User: What is the target, and where does the binder sit?

Advisor: It is a bacterial surface protein from Blautia, built of 26-residue repeats; this sequence may be just one domain. The site lies near its N-terminus, on loops and a short strand rich in methionine and phenylalanine. Every structure and binding effect described here is computed, and none is measured.

User: Here is the target: MSHMFSSCQMLTDLDVSSFDTSGVKNMQQMFYDCNKLTKLNMSSFDTHNVTNMNKMWYNCRSLTRLDLSNFDTSGVTGMDCAFYACHGMNTLVLGEKFAFVGNTYSIPLSKWKNSKGEVFDSDGTVSNIPDNAADVYSKL

And the starting minibinder, our working design: EDFVKLFVNAKDDKEVDKYFKRFAKLYEKDPDAGLYVIQLLYIAWQKQKGQARKNLLYFFNLALKFMQ

Predicted complex (target, then binder):
């Protein structure tokens, strides 16, 4: 099970853009409880083989921007609590291959606006932010 | 063991592989200690150049495969 940076509570910035993730199948809890992390660069991540993203950013409460524009979730079967307690997140960038999985991915209770001004809601468990609709979502 | 010193001073990928086996044994016995070592290696990686930097990147790619 992949927890590589789980509980990385000494770090405020994490740039993993040089890492080769092309063979990774399990990203469960990879950034679990990184509660001081304010910047995370996953721009090199290749997620086409990933099946598990459960709790991937669980309790990243200081993270303000999460850029998933390069993520492919077509093989993902688990996304439980992936965004749980990401209370500081105000910018979520999604790509055309990003679909939410299940009904417990847990973006905090909030409202979001896309680049066209359309408004979406998260009830704290599930949201109506659309799948496979590349855009930048800004918290209201 | 001082894993930061071991990996920084490794001469090639073979030595990194050897030291990774020691790291893997630590992680299996004490995962929290292993995760702490990874954080220290990341902090060191930001400060390194040349072979030491290559060694640490190779470590992270090994860890990604190992920990999945």
């Amino acid at each position: 099970m992949s927890h590589m940076f789980s509980s990385c509570q000494m770090l405020t910035d994490l740039d993993v853009s040089s890492f080769d993730t092309s063979g990774v199948k399990n990203m469960q809890q990879m950034f679990y409880d990184c509660n001081k992390l304010t910047k995370l660069n996953m721009s090199s991540f290749d997620t086409h083989n990933v099946t598990n993203m459960n709790k991937m950013w669980y309790n990243c409460r200081s993270l303000t921007r999460l850029d998933l524009s390069n993520f492919d979730t077509s093989g993902v079967t688990g996304m439980d609590c992936a965004f749980y307690a990401c209370h500081g997140m105000n910018t979520l960038v999604l790509g055309e291959k990003f679909a939410f999985v299940g009904n417990t991915y847990s973006i905090p209770l909030s409202k979001w606006k896309n680049s066209k001004g359309e408004v979406f809601d998260s009830d704290g468990t599930v949201s109506n932010i659309p799948d496979n609709a590349a855009d930048v979502y800004s918290k209201l | 063991e001082d894993f930061v010193k071991l990996f920084v001073n490794a001469k090639d990928d073979k030595e990194v592989d050897k030291y990774f086996k020691r790291f893997a044994k630590l992680y299996e016995k004490d995962p929290d200690a292993g995760l702490y070592v990874i954080q220290l290696l990341y902090i060191a990686w930001q400060k390194q150049k040349g072979q030491a930097r290559k060694n640490l990147l190779y470590f992270f790619n090994l860890a990604l495969k190992f920990m999945q």

How do they meet?

Advisor: Mainly through binder helices 3 and 4, which cover target M4, F5, M10, L11 and F19 and hydrogen-bond to nearby backbone. All replacements are in the binder.

User: Assess whether Y36→R/Q39→L damages binding.

Advisor: It does; predicted binding suffers. Position 36 loses contact with target M10. L39 packs against target M10 and L11, but lacks glutamine's amide and loses the hydrogen bonds to the S7 and M10 backbone. Either loss could matter.

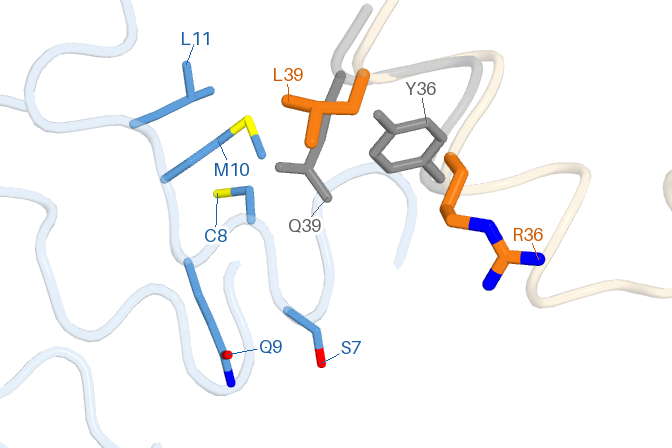
Y36→R/Q39→L near target S7 to L11, with old side chains gray, new ones orange and target residues blue. These views use one predicted model apiece and draw its polar contacts as dashes; the text counts only contacts that most of the models share.

User: Classify L64→N/M67→T: enhancing, neutral or detrimental?

Advisor: Strongly detrimental, by prediction, with no reliable pose. L64 covers target M4, F19 and V24, and M67 also rests on M4. Polar side chains probably suit this greasy patch poorly.

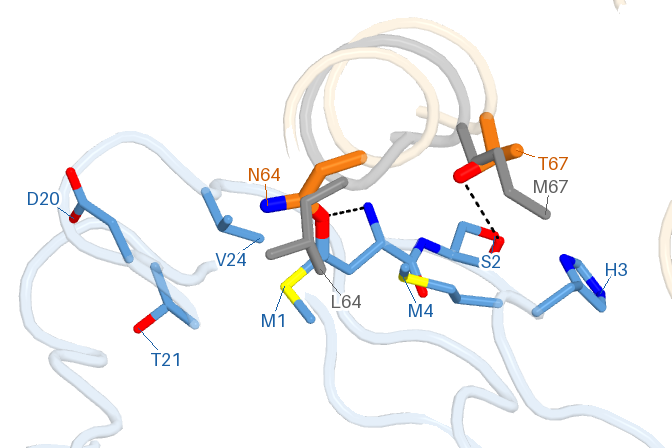
L64→N/M67→T beside target M1, M4 and V24.

User: Would Y27→E/F60→V disrupt binding?

Advisor: Yes, severely, the prediction says, and the binder's placement becomes uncertain. Y27 only grazes target H3, while F60 lies against target M4 and F19. Valine may be too short to span them, though the added charge could also contribute.

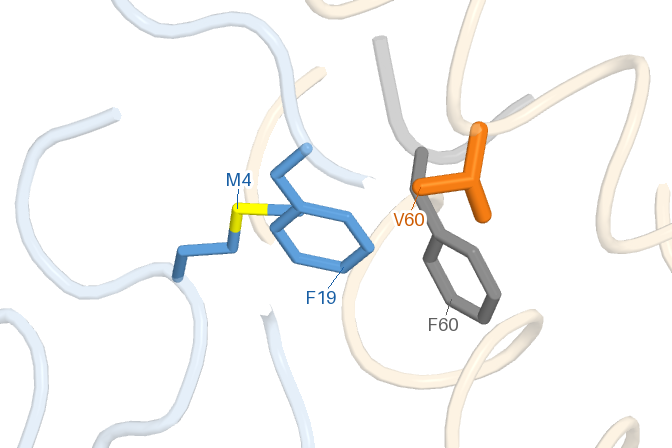
F60→V with target M4 and F19.

User: Does W45→P/N61→Q damage binding?

Advisor: It does; expected binding falls sharply, and no dependable complex emerges. W45 rests on target S18 and F19, and N61 hydrogen-bonds to the target's D20 backbone. Proline may distort helix 3, and glutamine may overreach that bond.

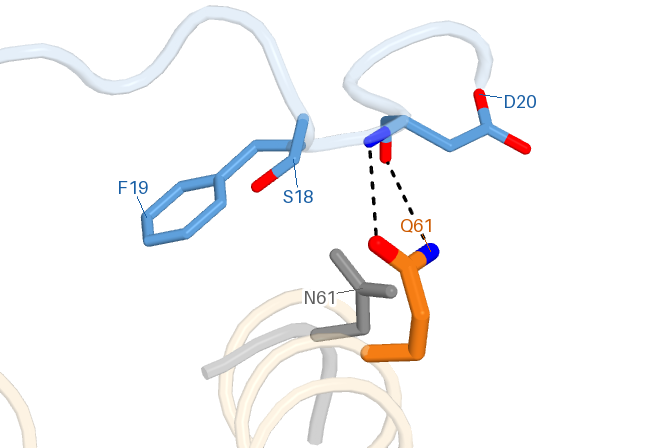
N61→Q near target S18, F19 and D20.

User: How would you classify W45→Y/R53→A?

Advisor: Neutral in predicted affinity, so it isn't adopted. Tyrosine only brushes target S18 and F19, where tryptophan packs, and position 53 has no lasting contact either way. Binder Q39 loses its bond to target S7 but gains contact with L11. A smaller aromatic seems tolerable at 45.

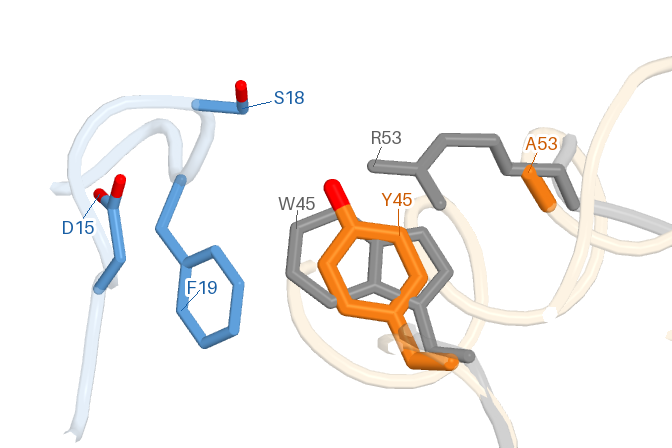
W45→Y/R53→A with target D15, S18 and F19.

User: Would Y42→M/F60→M disrupt binding?

Advisor: Yes, predicted binding is badly disrupted, leaving no trustworthy pose. Y42 packs against target F5, L11 and L14 and hydrogen-bonds to the D15 backbone. Methionine lacks its hydroxyl, and both positions lose a rigid ring, so hydrophobicity alone seems insufficient.

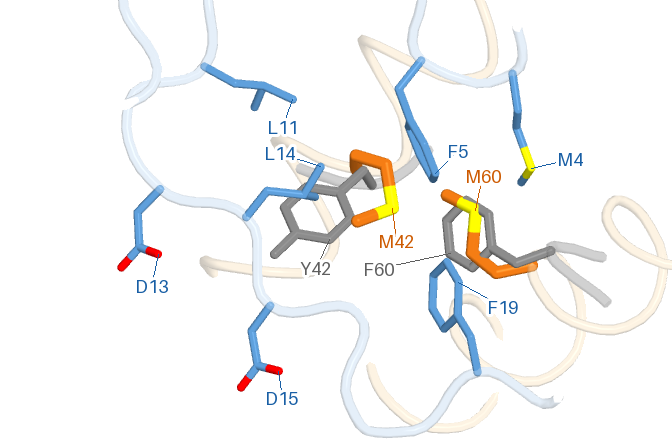
Y42→M/F60→M among target M4, F5, L11, L14, D15 and F19.

User: Assess whether Y27→S/Q39→A harms binding.

Advisor: It does; modelled binding suffers greatly. Position 27 gives up only a faint touch on target H3. Alanine at 39 loses both backbone hydrogen bonds and scarcely reaches target M10, which looks like the larger cost.

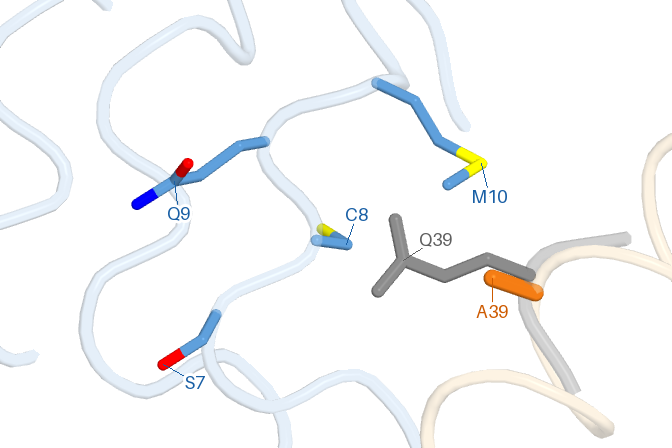
Q39→A beside target S7 to M10.

User: Is L35→I/L64→Q enhancing, neutral or detrimental?

Advisor: Heavily detrimental, as computed, with the binding mode unresolved. L35 lies on target H3 and M4, and isoleucine changes its shape. Glutamine at 64 again brings an amide to the target's nonpolar M4, F19 and V24, a plausible mismatch.

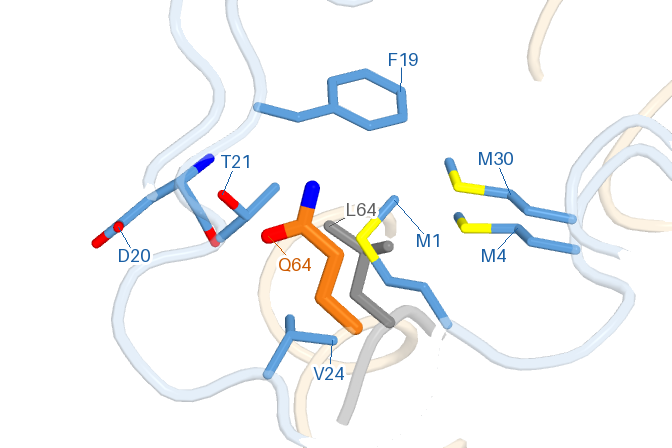
L64→Q near target M4, F19 and V24.

User: Would L40→F/Q68→H disrupt binding?

Advisor: Yes, it is predicted to weaken. F40 sits more fully on target M10 than leucine does. H68 keeps contact with target V24 but drops glutamine's hydrogen bonds to the G23 and K25 backbone, which the extra packing may not repay.

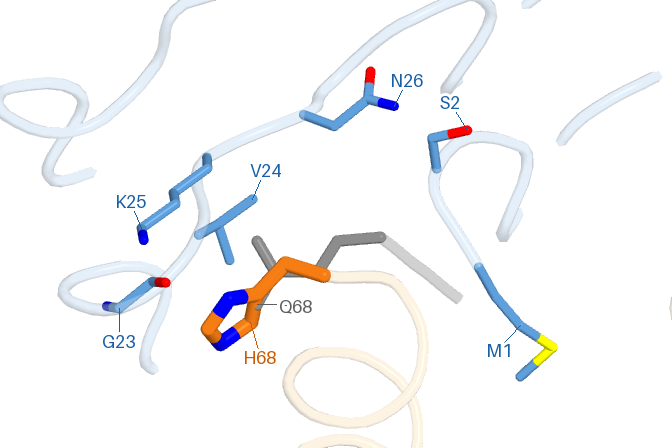
Q68→H beside target G23, V24 and K25.

User: Does Q39→I/L57→F hurt binding?

Advisor: It does, by a wide predicted margin. F57 retains leucine's contacts with target S18 and F19, though binder W45 loses S18. I39 still packs on target C8 and M10 without the hydrogen bonds, suggesting that packing there isn't enough.

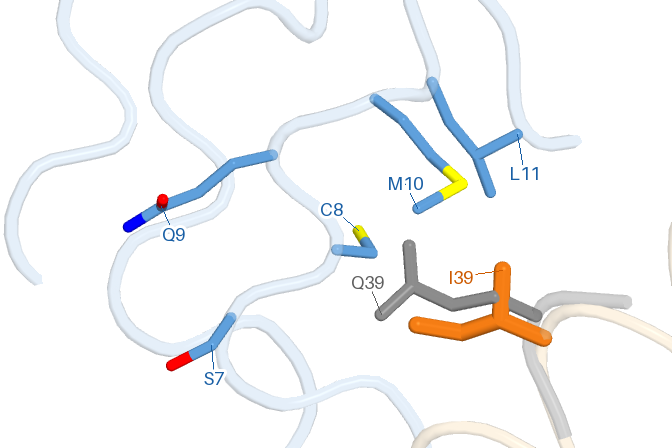
Q39→I against target S7 to L11.

User: Classify the effect of Q39→E/F60→D.

Advisor: Very detrimental in the model, which finds no convincing pose. Glutamate has glutamine's shape but cannot donate hydrogen bonds to target backbone carbonyls. Aspartate swaps the ring on target M4 and F19 for a charge that is probably costly to bury.

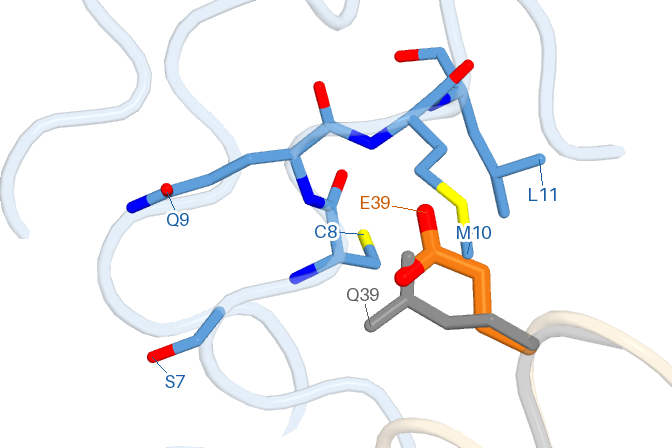
Q39→E overlaid on the working design's pose, near target S7 to L11.

User: Would I38→V/Q39→D disrupt binding?

Advisor: Yes, a large loss is expected. V38 keeps isoleucine's contacts with target M4 and F5. D39 still meets target C8 and M10 but forms neither backbone bond, again pointing to the missing amide.

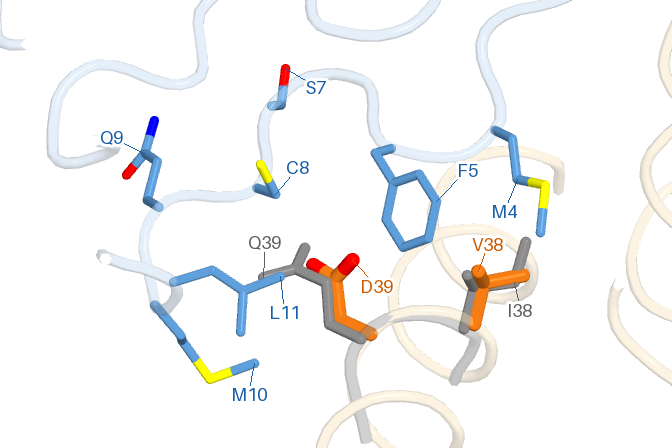
I38→V/Q39→D with target M4, F5, C8 and M10.

User: Assess whether L35→F/W45→T damages binding.

Advisor: It does; computed binding declines. F35 keeps target H3 but trades M4 for S6. T45 leaves target S18 and F19, and binder L57 loses both too, so a ring at 45 may help hold this edge together.

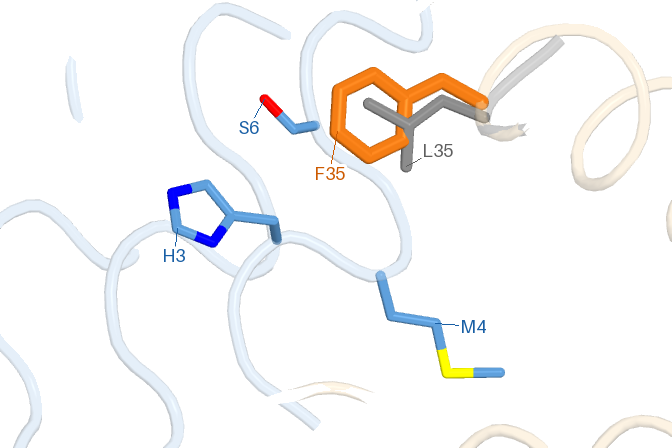
L35→F near target H3, M4 and S6.

User: Where does N61→K/Q68→F fall: enhancing, neutral or detrimental?

Advisor: Markedly detrimental, by prediction, and the docking is unreliable. The original amides hydrogen-bond to target backbone, N61 at D20 and Q68 at G23 and K25. Lysine is probably too long to substitute, and phenylalanine has no polar group.

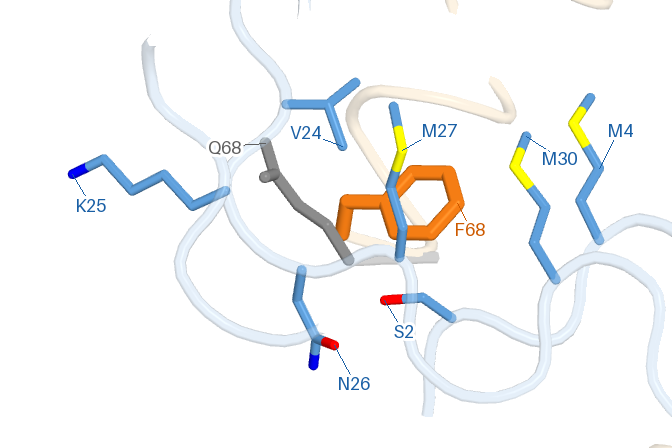
Q68→F near target V24, K25 and N26.

User: Would I38→M/L57→I disrupt binding?

Advisor: Yes, drastically in the prediction, with no credible pose. I38 packs on target M4 and F5, and L57 on target S18 and F19. Both stay hydrophobic, so shape may matter, but the contacts don't explain so large a drop.

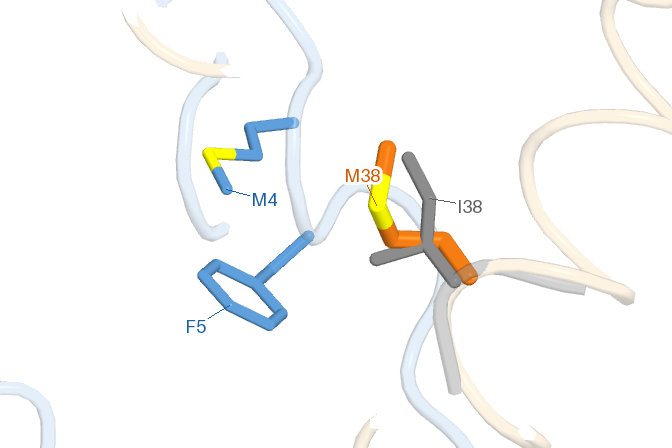
I38→M against target M4 and F5.

User: Does Y42→H/Q68→S damage binding?

Advisor: It does; predicted binding drops steeply and the arrangement is uncertain. Histidine may be too small and polar to cover target F5, L11 and L14 while reaching the D15 backbone. Serine likewise shortens the reach toward target G23 and K25.

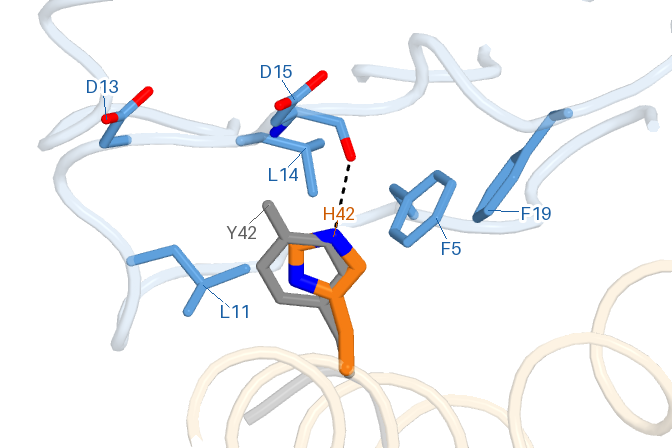
Y42→H among target F5, L11, L14 and D15.

User: Classify the effect of L35→N/Q48→E.

Advisor: Enhancing for predicted affinity, and this mutant becomes the working design. N35 only skims target H3, M4 and S6, where leucine packs on H3 and M4. Position 48 makes no stable contact before or after. The contacts don't explain the gain, and neither replacement can be credited alone.

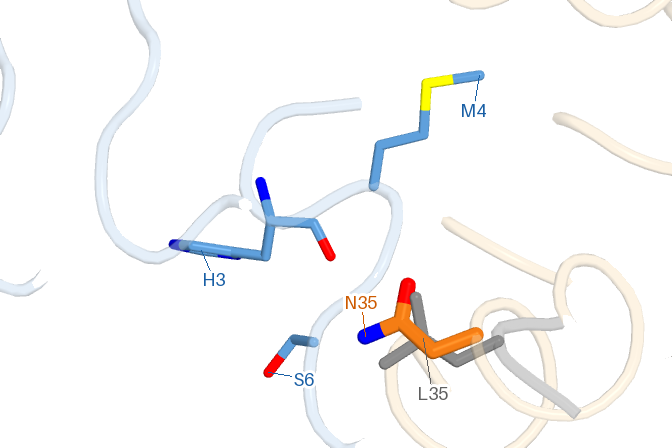
L35→N beside target H3, M4 and S6.

User: Would adding W45→Y/F66→S disrupt binding?

Advisor: No, it enhances predicted binding, and both replacements are kept. Y45 holds target F19 but releases S18. Where F66 has no steady contact, S66 packs against target M1 and hydrogen-bonds to its backbone. Binder Y42, F60 and L64 also gain target F19, F5 and T21, respectively. Since W45→Y is neutral alongside R53→A, serine may drive the gain, but it isn't tested alone.

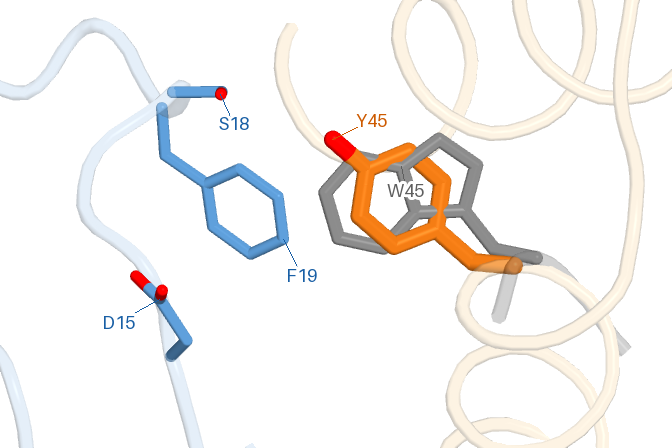
W45→Y near target D15, S18 and F19.

User: Which design is best overall?

Advisor: That last mutant, carrying L35→N/W45→Y/Q48→E/F66→S. Its predicted binding is far better than the start's, with a confidently modelled interface.

Its sequence is: EDFVKLFVNAKDDKEVDKYFKRFAKLYEKDPDAGNYVIQLLYIAYQKEKGQARKNLLYFFNLALKSMQ

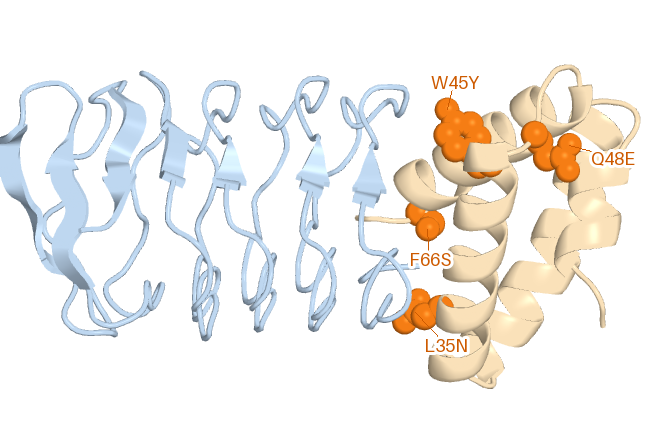
The whole final complex, with the target pale blue, the binder pale orange and side chains that differ from the start as orange spheres.

User: What does this target want from a binder?

Advisor: The predictions favor a hydrophobic core with well-placed hydrogen bonds to target backbone, though paired replacements make each position's role an inference.

On the binder, they favor aliphatic I38, I43, L57 and L64 and aromatic Y42 and F60 over target M4, F5, L11 and F19, plus an aromatic at 45 beside F19. Q39 supplies an amide for the target loop around M10, Y42 a hydroxyl for the D15 backbone, and N61 an amide for the D20 backbone. In the final model, binder F20, F23, Y27 and a small, polar S66 gather around target M1, while binder M67 covers target M4, V24 and M30. Position 35 accepts a polar asparagine.

They argue against losing the amide at 39, removing the ring at 45, replacing Y42 or F60, and putting polar or charged side chains at 60 or 64.